# Minibinder variants against a RimJ/RimL family acetyltransferase

The target is a protein N-acetyltransferase of the RimJ/RimL family from Bacteroidota.

Target sequence: MRAYLLKTERLGLRNWLPSDELPFIEMCQDEAVMEHFPKTLSAEETIDLIHRLKTHFDTFGYTYFAVDVLESSEFIGFAGLKNQDWESDFTPCVDIGWRLKRAAWGKGYATEAAKACMKAAFSMFNLKEVLSFTTDTNIPSEHVMKKIGMKLIGTVQHPFILNDPRFKHCVVYKLENGN

Starting minibinder: SEELFEEQLEELEEMLPGNDELFKIGKEILEEFLEENDVSDEELEEFFKQVLRMAQNAYAQSQAQKQ

In silico complex, binder last:
């Protein structure tokens, strides 16, 4: 069943389904996908993340959506918008984020999905600005942030990663609604 | 069913007073869903709840910005 809330040329973005559990668990156990995070996720941690993202949609009307390739209906990861309320100079805010499985890399999918999410943030959800955070080791994600028009505005030590010197330093990007 | 869909469009419009753009976006999403799928009324109702939730939150945010 094709139940997409946002669509691009090649991708459909939708709320999470029970059938996403296994492929998302496999993705979050892939060391290459999780390279810039302190550890991979267990199956339980991954299912909990899905539940939290679904709850976020129920609360705000957006979330990190599940992403399919339209042609094949294949789940390839997530992209979307999420409220962040942890303690920092940059939060509370709405951020934009994405994570795709390894087989989906190198096709421009992250940029394509992120552009659609940013357009929706301003045109549909009437957000004033959108931020994005990534560890300073994650050059590919930073590249996507630049491609979608975001500007570097600072750095932060992420409270959920403080005990990992590899990844605690995050760059912060922002794009403001041009209206 | 056609009757349920018409009721859903009326509800969507009522929940988005004065925002023709959001109404049109929600309607197009629902129309495309019905066009691409052969769905029961239960499946349509479940998807409508998602569209309504998305649209109502977007509407509420637009109203907060005006105040």
């Amino acid at each position: 069943m094709r139940a997409y809330l946002l669509k691009t040329e090649r991708l459909g973005l939708r709320n999470w389904l029970p059938s996403d559990e296994l492929p998302f668990i496999e993705m979050c156990q892939d060391e290459a996908v999780m390279e810039h995070f302190p550890k991979t996720l267990s199956a339980e941690e991954t299912i909990d993340l899905i539940h939290r993202l679904k709850t976020h949609f129920d609360t705000f009307g957006y979330t990190y959506f599940a992403v399919d390739v339209l042609e094949s209906s294949e789940f390839i990861g997530f992209a979307g918008l999420k409220n962040q309320d942890w303690e920092s100079d940059f939060t509370p805010c709405v951020d934009i984020g994405w994570r795709l499985k390894r087989a989906a890399w190198g096709k421009g999918y992250a940029t394509e999905a992120a552009k659609a999410c940013m357009k929706a943030a301003f045109s549909m959800f009437n957000l004033k600005e959108v931020l994005s955070f990534t560890t300073d080791t994650n050059i590919p994600s930073e590249h996507v942030m630049k491609k979608i028009g975001m500007k570097l505005i600072g750095t932060v030590q992420h409270p959920f990663i403080l005990n990992d010197p590899r990844f605690k330093h995050c760059v912060v990007y922002k794009l403001e609604n041009g209206n | 069913s056609e009757e349920l869909f018409e009721e859903q469009l009326e509800e969507l419009e009522e929940m988005l007073p004065g925002n023709d753009e959001l109404f049109k976006i929600g309607k197009e999403i629902l129309e495309e869903f019905l066009e691409e799928n052969d769905v029961s009324d239960e499946e349509l109702e479940e998807f409508f709840k998602q569209v309504l939730r998305m649209a109502q939150n977007a509407y509420a945010q637009s109203q907060a910005q005006k105040q």

All structures and binding effects here are computed predictions, and none has been measured.

## Helices 2 and 3 and the target's nonpolar side chains

The first variant combines Phe33Val and Asn57Thr. Binder Phe33, in helix 2, rests on target Met1 and Ala3, while Asn57, in helix 3, lies against target Phe60 and Gly61. With these swaps, the binder is predicted to grip the target worse than the starting design, which stays the running best. Val33 reaches only Ala3, and Thr57 hydrogen-bonds to the Phe60 backbone but leaves Gly61. Binder Glu36 and Asn37 also lose their links to target Arg2. Shorter reach may explain the decline, but the two swaps cannot be separated.

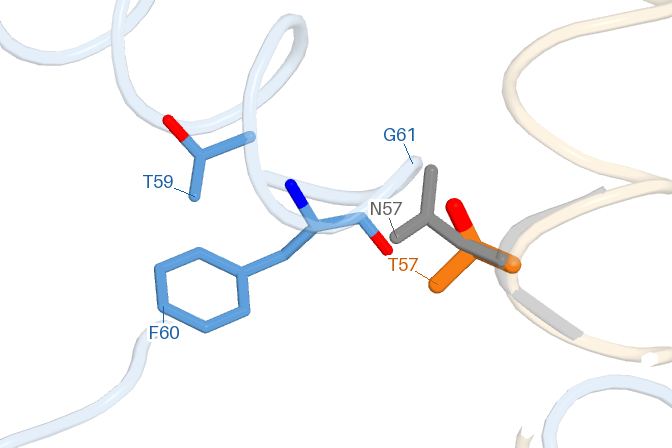
Asn57Thr near target Thr59, Phe60 and Gly61, with the old side chain gray, the new one orange and target residues blue. In every panel, a dashed line is a polar contact in that particular model; only those that persist from model to model count as bonds in the text.

Glu32Arg reverses the charge of a helix 2 residue that forms a salt bridge with target Lys7. In the model, the swap appears to impair binding. Arg32 finds a hydrogen bond to the backbone of target Tyr4, but it sits close to Lys7, so an attraction probably becomes a repulsion.

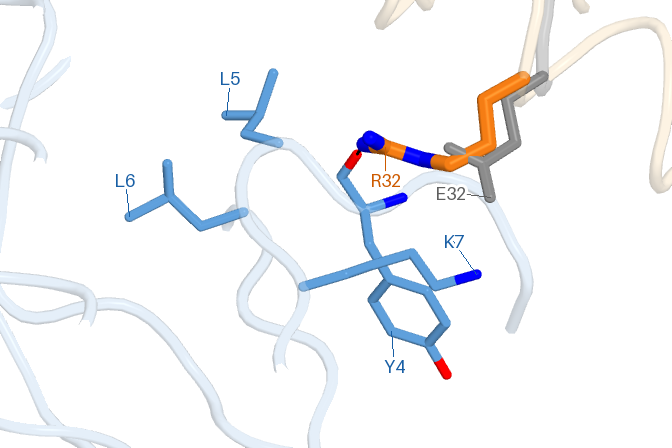
Glu32Arg with target Tyr4, Leu5, Leu6 and Lys7.

Leu22Ile alters a helix 2 residue that only grazes target Met124. Predicted binding deteriorates. Ile22 makes no lasting target contact, and although binder Ile25 now meets Met124, the polar bonds to target Arg2 disappear. Branching close to the backbone may shift the helix enough to disturb those distant contacts.

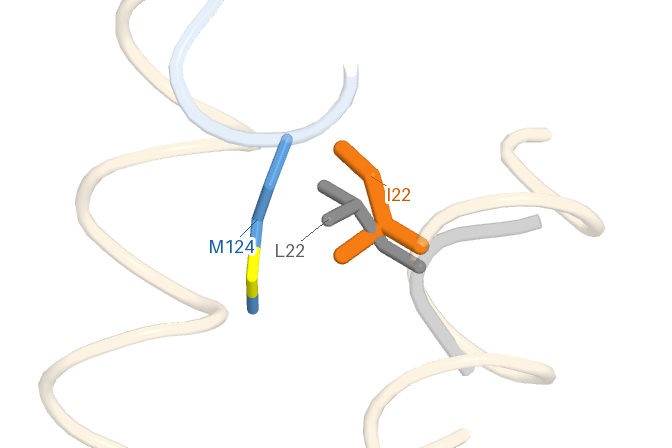
Leu22Ile beside target Met124.

Met54Gln replaces a helix 3 side chain nestled among target Leu5, Phe57, Met124 and Phe125. With it, the binder is expected to grip the target far worse. The model cannot place this variant reliably, so its contacts are unknown. Glutamine is close to methionine in size, but its amide likely pays a high price for shedding water in such a nonpolar pocket.

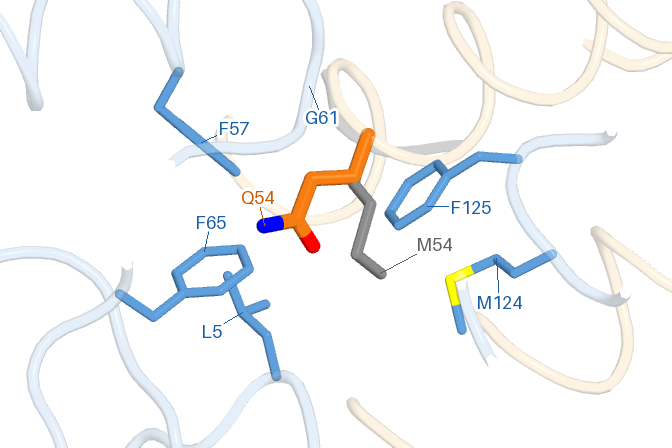
Met54Gln, laid onto the earlier design's pose, with target Leu5, Phe57, Gly61, Phe65, Met124 and Phe125.

Gln50Glu and Val51Phe change neighbors in helix 3, where Gln50 leans on target Phe57 and Val51 brushes target Leu5. The pair appears to impair predicted binding severely, and no dependable pose emerges. A new charge against an aromatic ring could be responsible, as could a bulky ring in a space suited to valine.

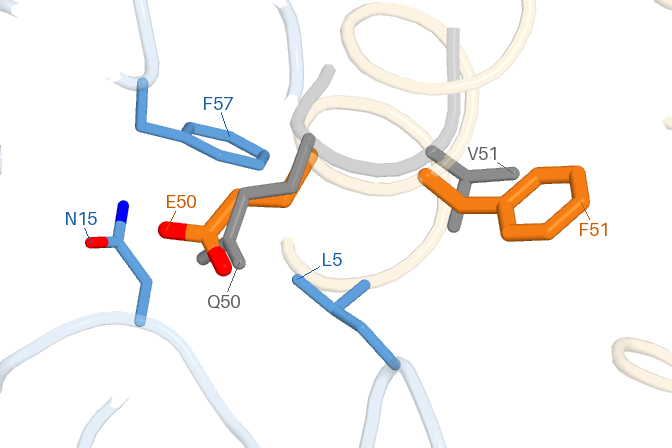
Gln50Glu and Val51Phe with target Leu5, Asn15 and Phe57.

The next variant pairs Phe33Tyr, at the contact with target Met1 and Ala3, with Ala58His, where the binder's small alanine fits against target Met124 and Phe125. Computed binding deteriorates sharply, and the binder's placement becomes uncertain. Histidine may be too large and polar for that spot, although this variant alone cannot clear the tyrosine.

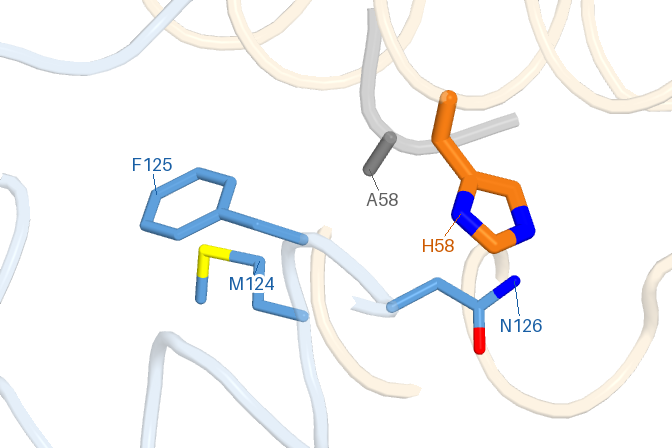
Ala58His with target Met124, Phe125 and Asn126.

## Charged and polar contacts

Glu32Pro removes the binder's salt bridge from position 32 to target Lys7. With this swap, the modelled grip is far worse, and there is no trustworthy pose. Besides lacking the charge, proline cannot donate a backbone hydrogen bond and probably distorts helix 2.

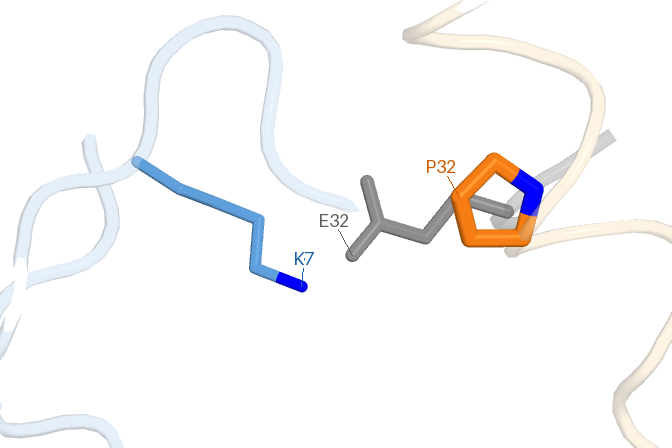
Glu32Pro beside target Lys7.

Arg53Lys exchanges a helix 3 residue that lies against target Phe57 and Asp58. The swap appears to have essentially no effect on predicted binding, and the running best keeps arginine. Lys53 touches the same residues and adds a hydrogen bond to the Asp58 backbone. Either long, positive side chain seems to suit a site with a ring beside an acid.

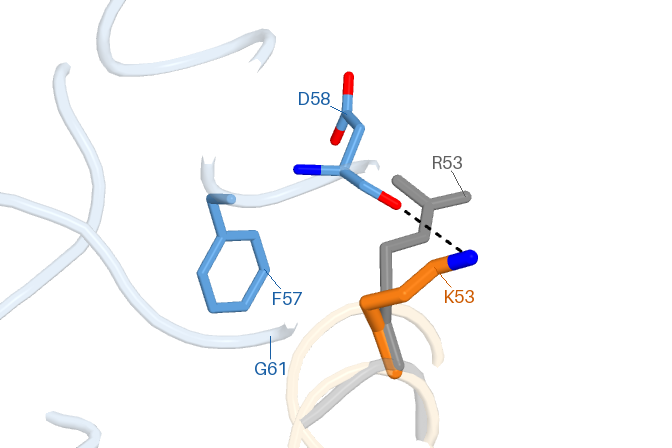
Arg53Lys with target Phe57, Asp58 and Gly61.

Glu32Thr and Asn37Val alter both the partner of target Lys7 and the binder's loop between helices 2 and 3. There, Asn37 touches target Met1 and Arg2 and hydrogen-bonds to the Arg2 backbone. Predicted binding deteriorates greatly, leaving the pose unresolved. Threonine cannot form the salt bridge and valine's side chain cannot form a hydrogen bond, so either loss may contribute.

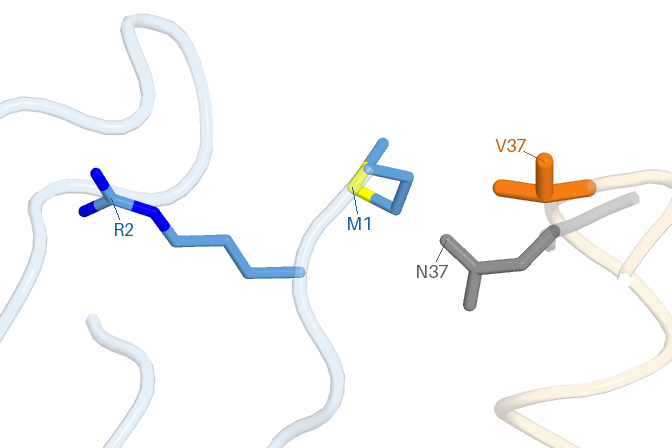
Asn37Val with target Met1 and Arg2.

Another variant combines Glu21Arg, at a helix 2 position with no regular target contact, and Asn37Met, at the same loop contact with target Met1 and Arg2. With these swaps, the binder is predicted to grip the target far worse. Arg21 gains a hydrogen bond to the backbone of target Ser123, but Met37 touches only Met1. Binder Phe33 and Glu43 lose Met1, and Glu36 loses its salt bridge to Arg2. This loosening suggests that Asn37 helps secure the target's N-terminus, though neither variant tests its replacement alone.

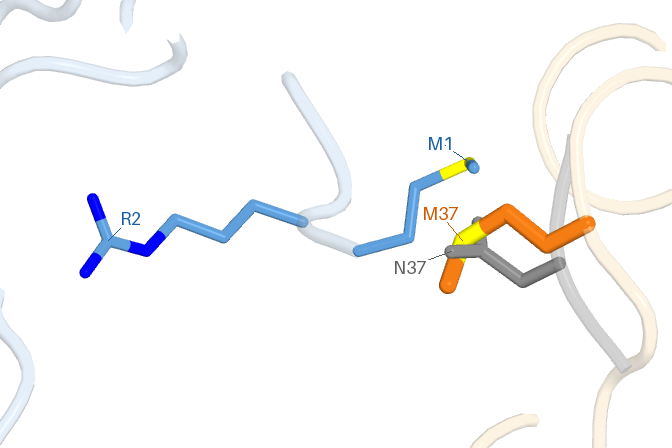
Asn37Met with target Met1 and Arg2.

Glu36Met replaces a helix 2 residue that makes salt bridges with target Arg2 and Lys7. In the prediction, it appears to impair binding. Met36 settles against target Arg2 and Tyr4, but this packing seems a poor substitute for charge pairing. The starting design is still the running best.

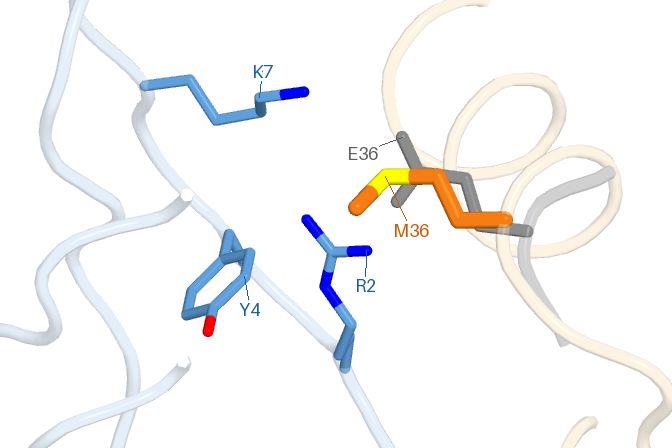
Glu36Met with target Arg2, Tyr4 and Lys7.

## Around target Met124 and Ala3

Ser62Asn changes a residue late in helix 3 that only skims target Asn126. Predicted binding improves, and this variant becomes the running best. Asn62 hydrogen-bonds to the backbone of target Met124. The longer side chain probably reaches a carbonyl that serine cannot, adding a polar anchor beside the nonpolar pocket.

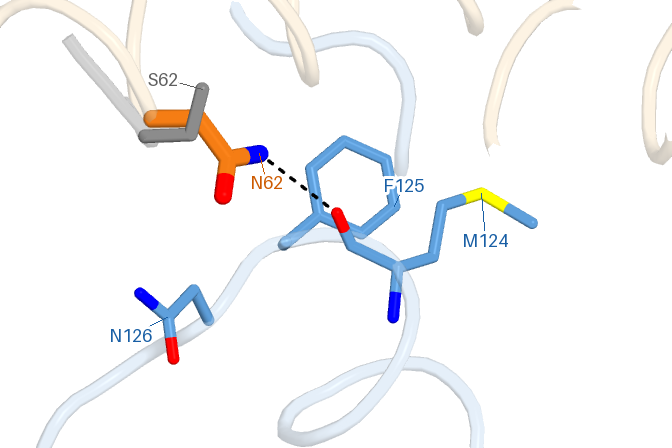
Ser62Asn with target Met124, Phe125 and Asn126.

The next variant adds Phe33Tyr and Ala55Met. In the running best, Phe33 rests on target Ala3, and Ala55 in helix 3 has no consistent target contact. With both swaps, the binder is predicted to grip the target better, and both carry forward alongside Asn62. Tyr33 keeps the Ala3 contact, Met55 reaches target Met124, and binder Glu32 gains packing against target Lys7. Added nonpolar contact from Met55 is a plausible cause, but neither swap is isolated. Tyrosine's acceptance here makes His58 the likelier problem in the earlier pair.

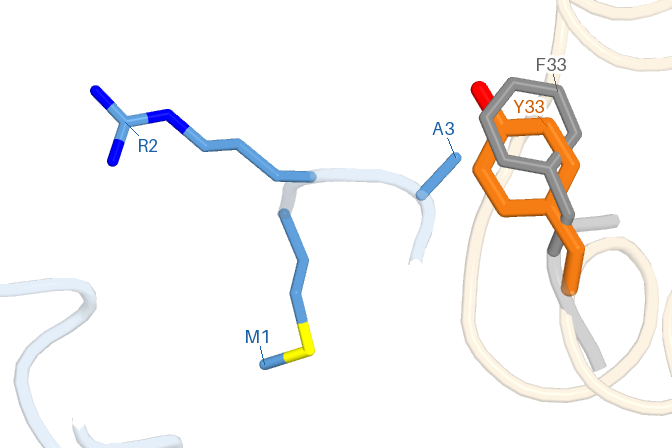
Phe33Tyr with target Met1, Arg2 and Ala3.

Met54Ile and Asn62Gln alter the residue seated among target Leu5, Phe57, Met124 and Phe125, and the one bonded to the Met124 backbone. Together they appear to impair modelled binding severely, with no reliable pose, and neither is kept. Isoleucine is nonpolar but shorter and stiffer than methionine, so it may fit the pocket badly. Glutamine may also overshoot the backbone partner, and their shares of the loss are unknown.

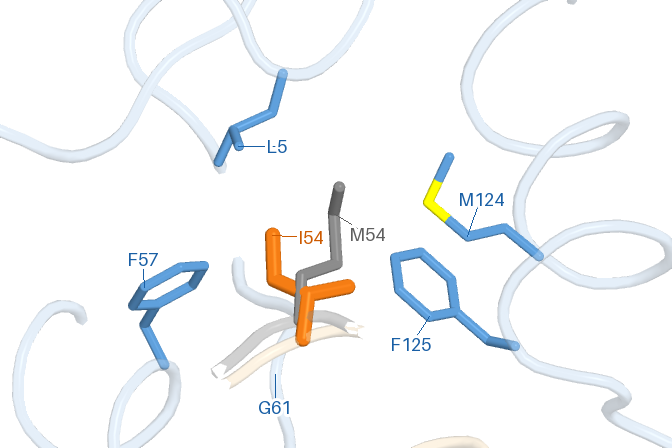
Met54Ile with target Leu5, Phe57, Gly61, Met124 and Phe125.

Tyr33Ile removes the binder's aromatic ring from its contact with target Ala3. Predicted binding deteriorates, so tyrosine stays. Ile33 touches both Met1 and Ala3, and binder Arg53 gains a salt bridge with target Asp58, so the contacts do not explain the decline. The poorer showing of both isoleucine and the earlier valine-containing pair hints that a ring suits this position better than a branched side chain.

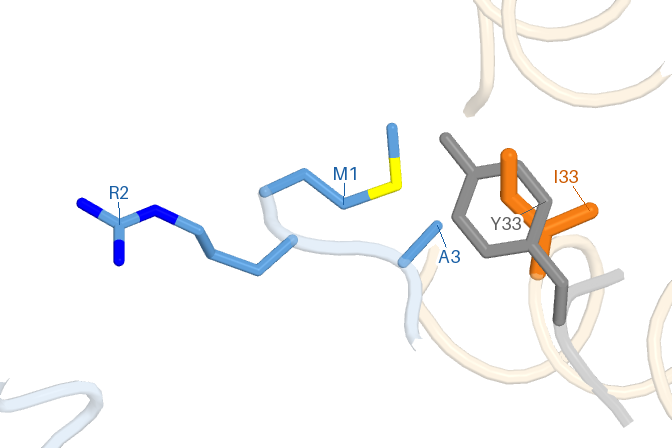
Tyr33Ile with target Met1, Arg2 and Ala3.

## What the target wants from a binder

The best design overall carries Phe33Tyr, Ala55Met and Ser62Asn. It is predicted to bind better than the starting design, and its interface is modelled with confidence.

Final sequence: SEELFEEQLEELEEMLPGNDELFKIGKEILEEYLEENDVSDEELEEFFKQVLRMMQNAYAQNQAQKQ

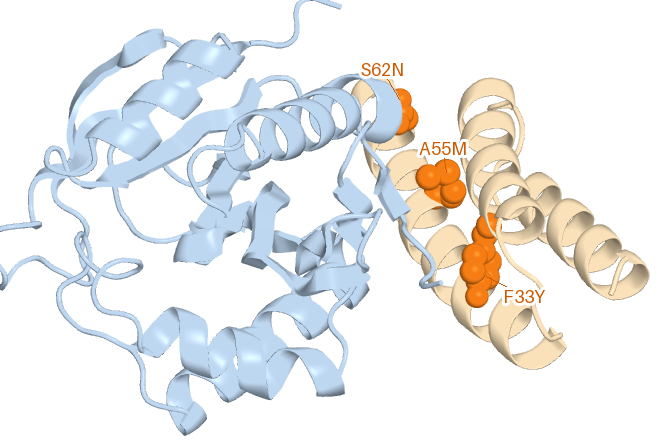
The whole final complex, with the target pale blue, the binder pale orange and side chains that differ from the start as orange spheres.

The predictions favor a nonpolar center built on binder Met54, whose long, flexible side chain fits among target Leu5, Phe57, Met124 and Phe125. Around it, Leu22, Met55 and a small Ala58 cover target Met124, and Phe47 spans target Ala3 to Leu5, although Phe47 is never varied.

Near the target's N-terminus, they favor acids at binder positions 32 and 36 facing Lys7, and an aromatic ring at 33 over Ala3. Asparagine at 37 also seems preferable, and in the final design it bonds to the backbone of target Met1. Along helix 3, either arginine or lysine serves at 53, and asparagine at 62 supplies a hydrogen bond to the target's Met124 backbone.

Single swaps in the model argue against a polar amide at 54, a positive charge or proline at 32, loss of the acid at 36, and isoleucine at 22 or 33. Paired swaps give weaker grounds for avoiding bulk at 51 or 58, an acid at 50, nonpolar residues at 37 and isoleucine at 54. The predicted gains come from designs that extend contact around target Met124 while keeping the central methionine and the charge pairing with Lys7.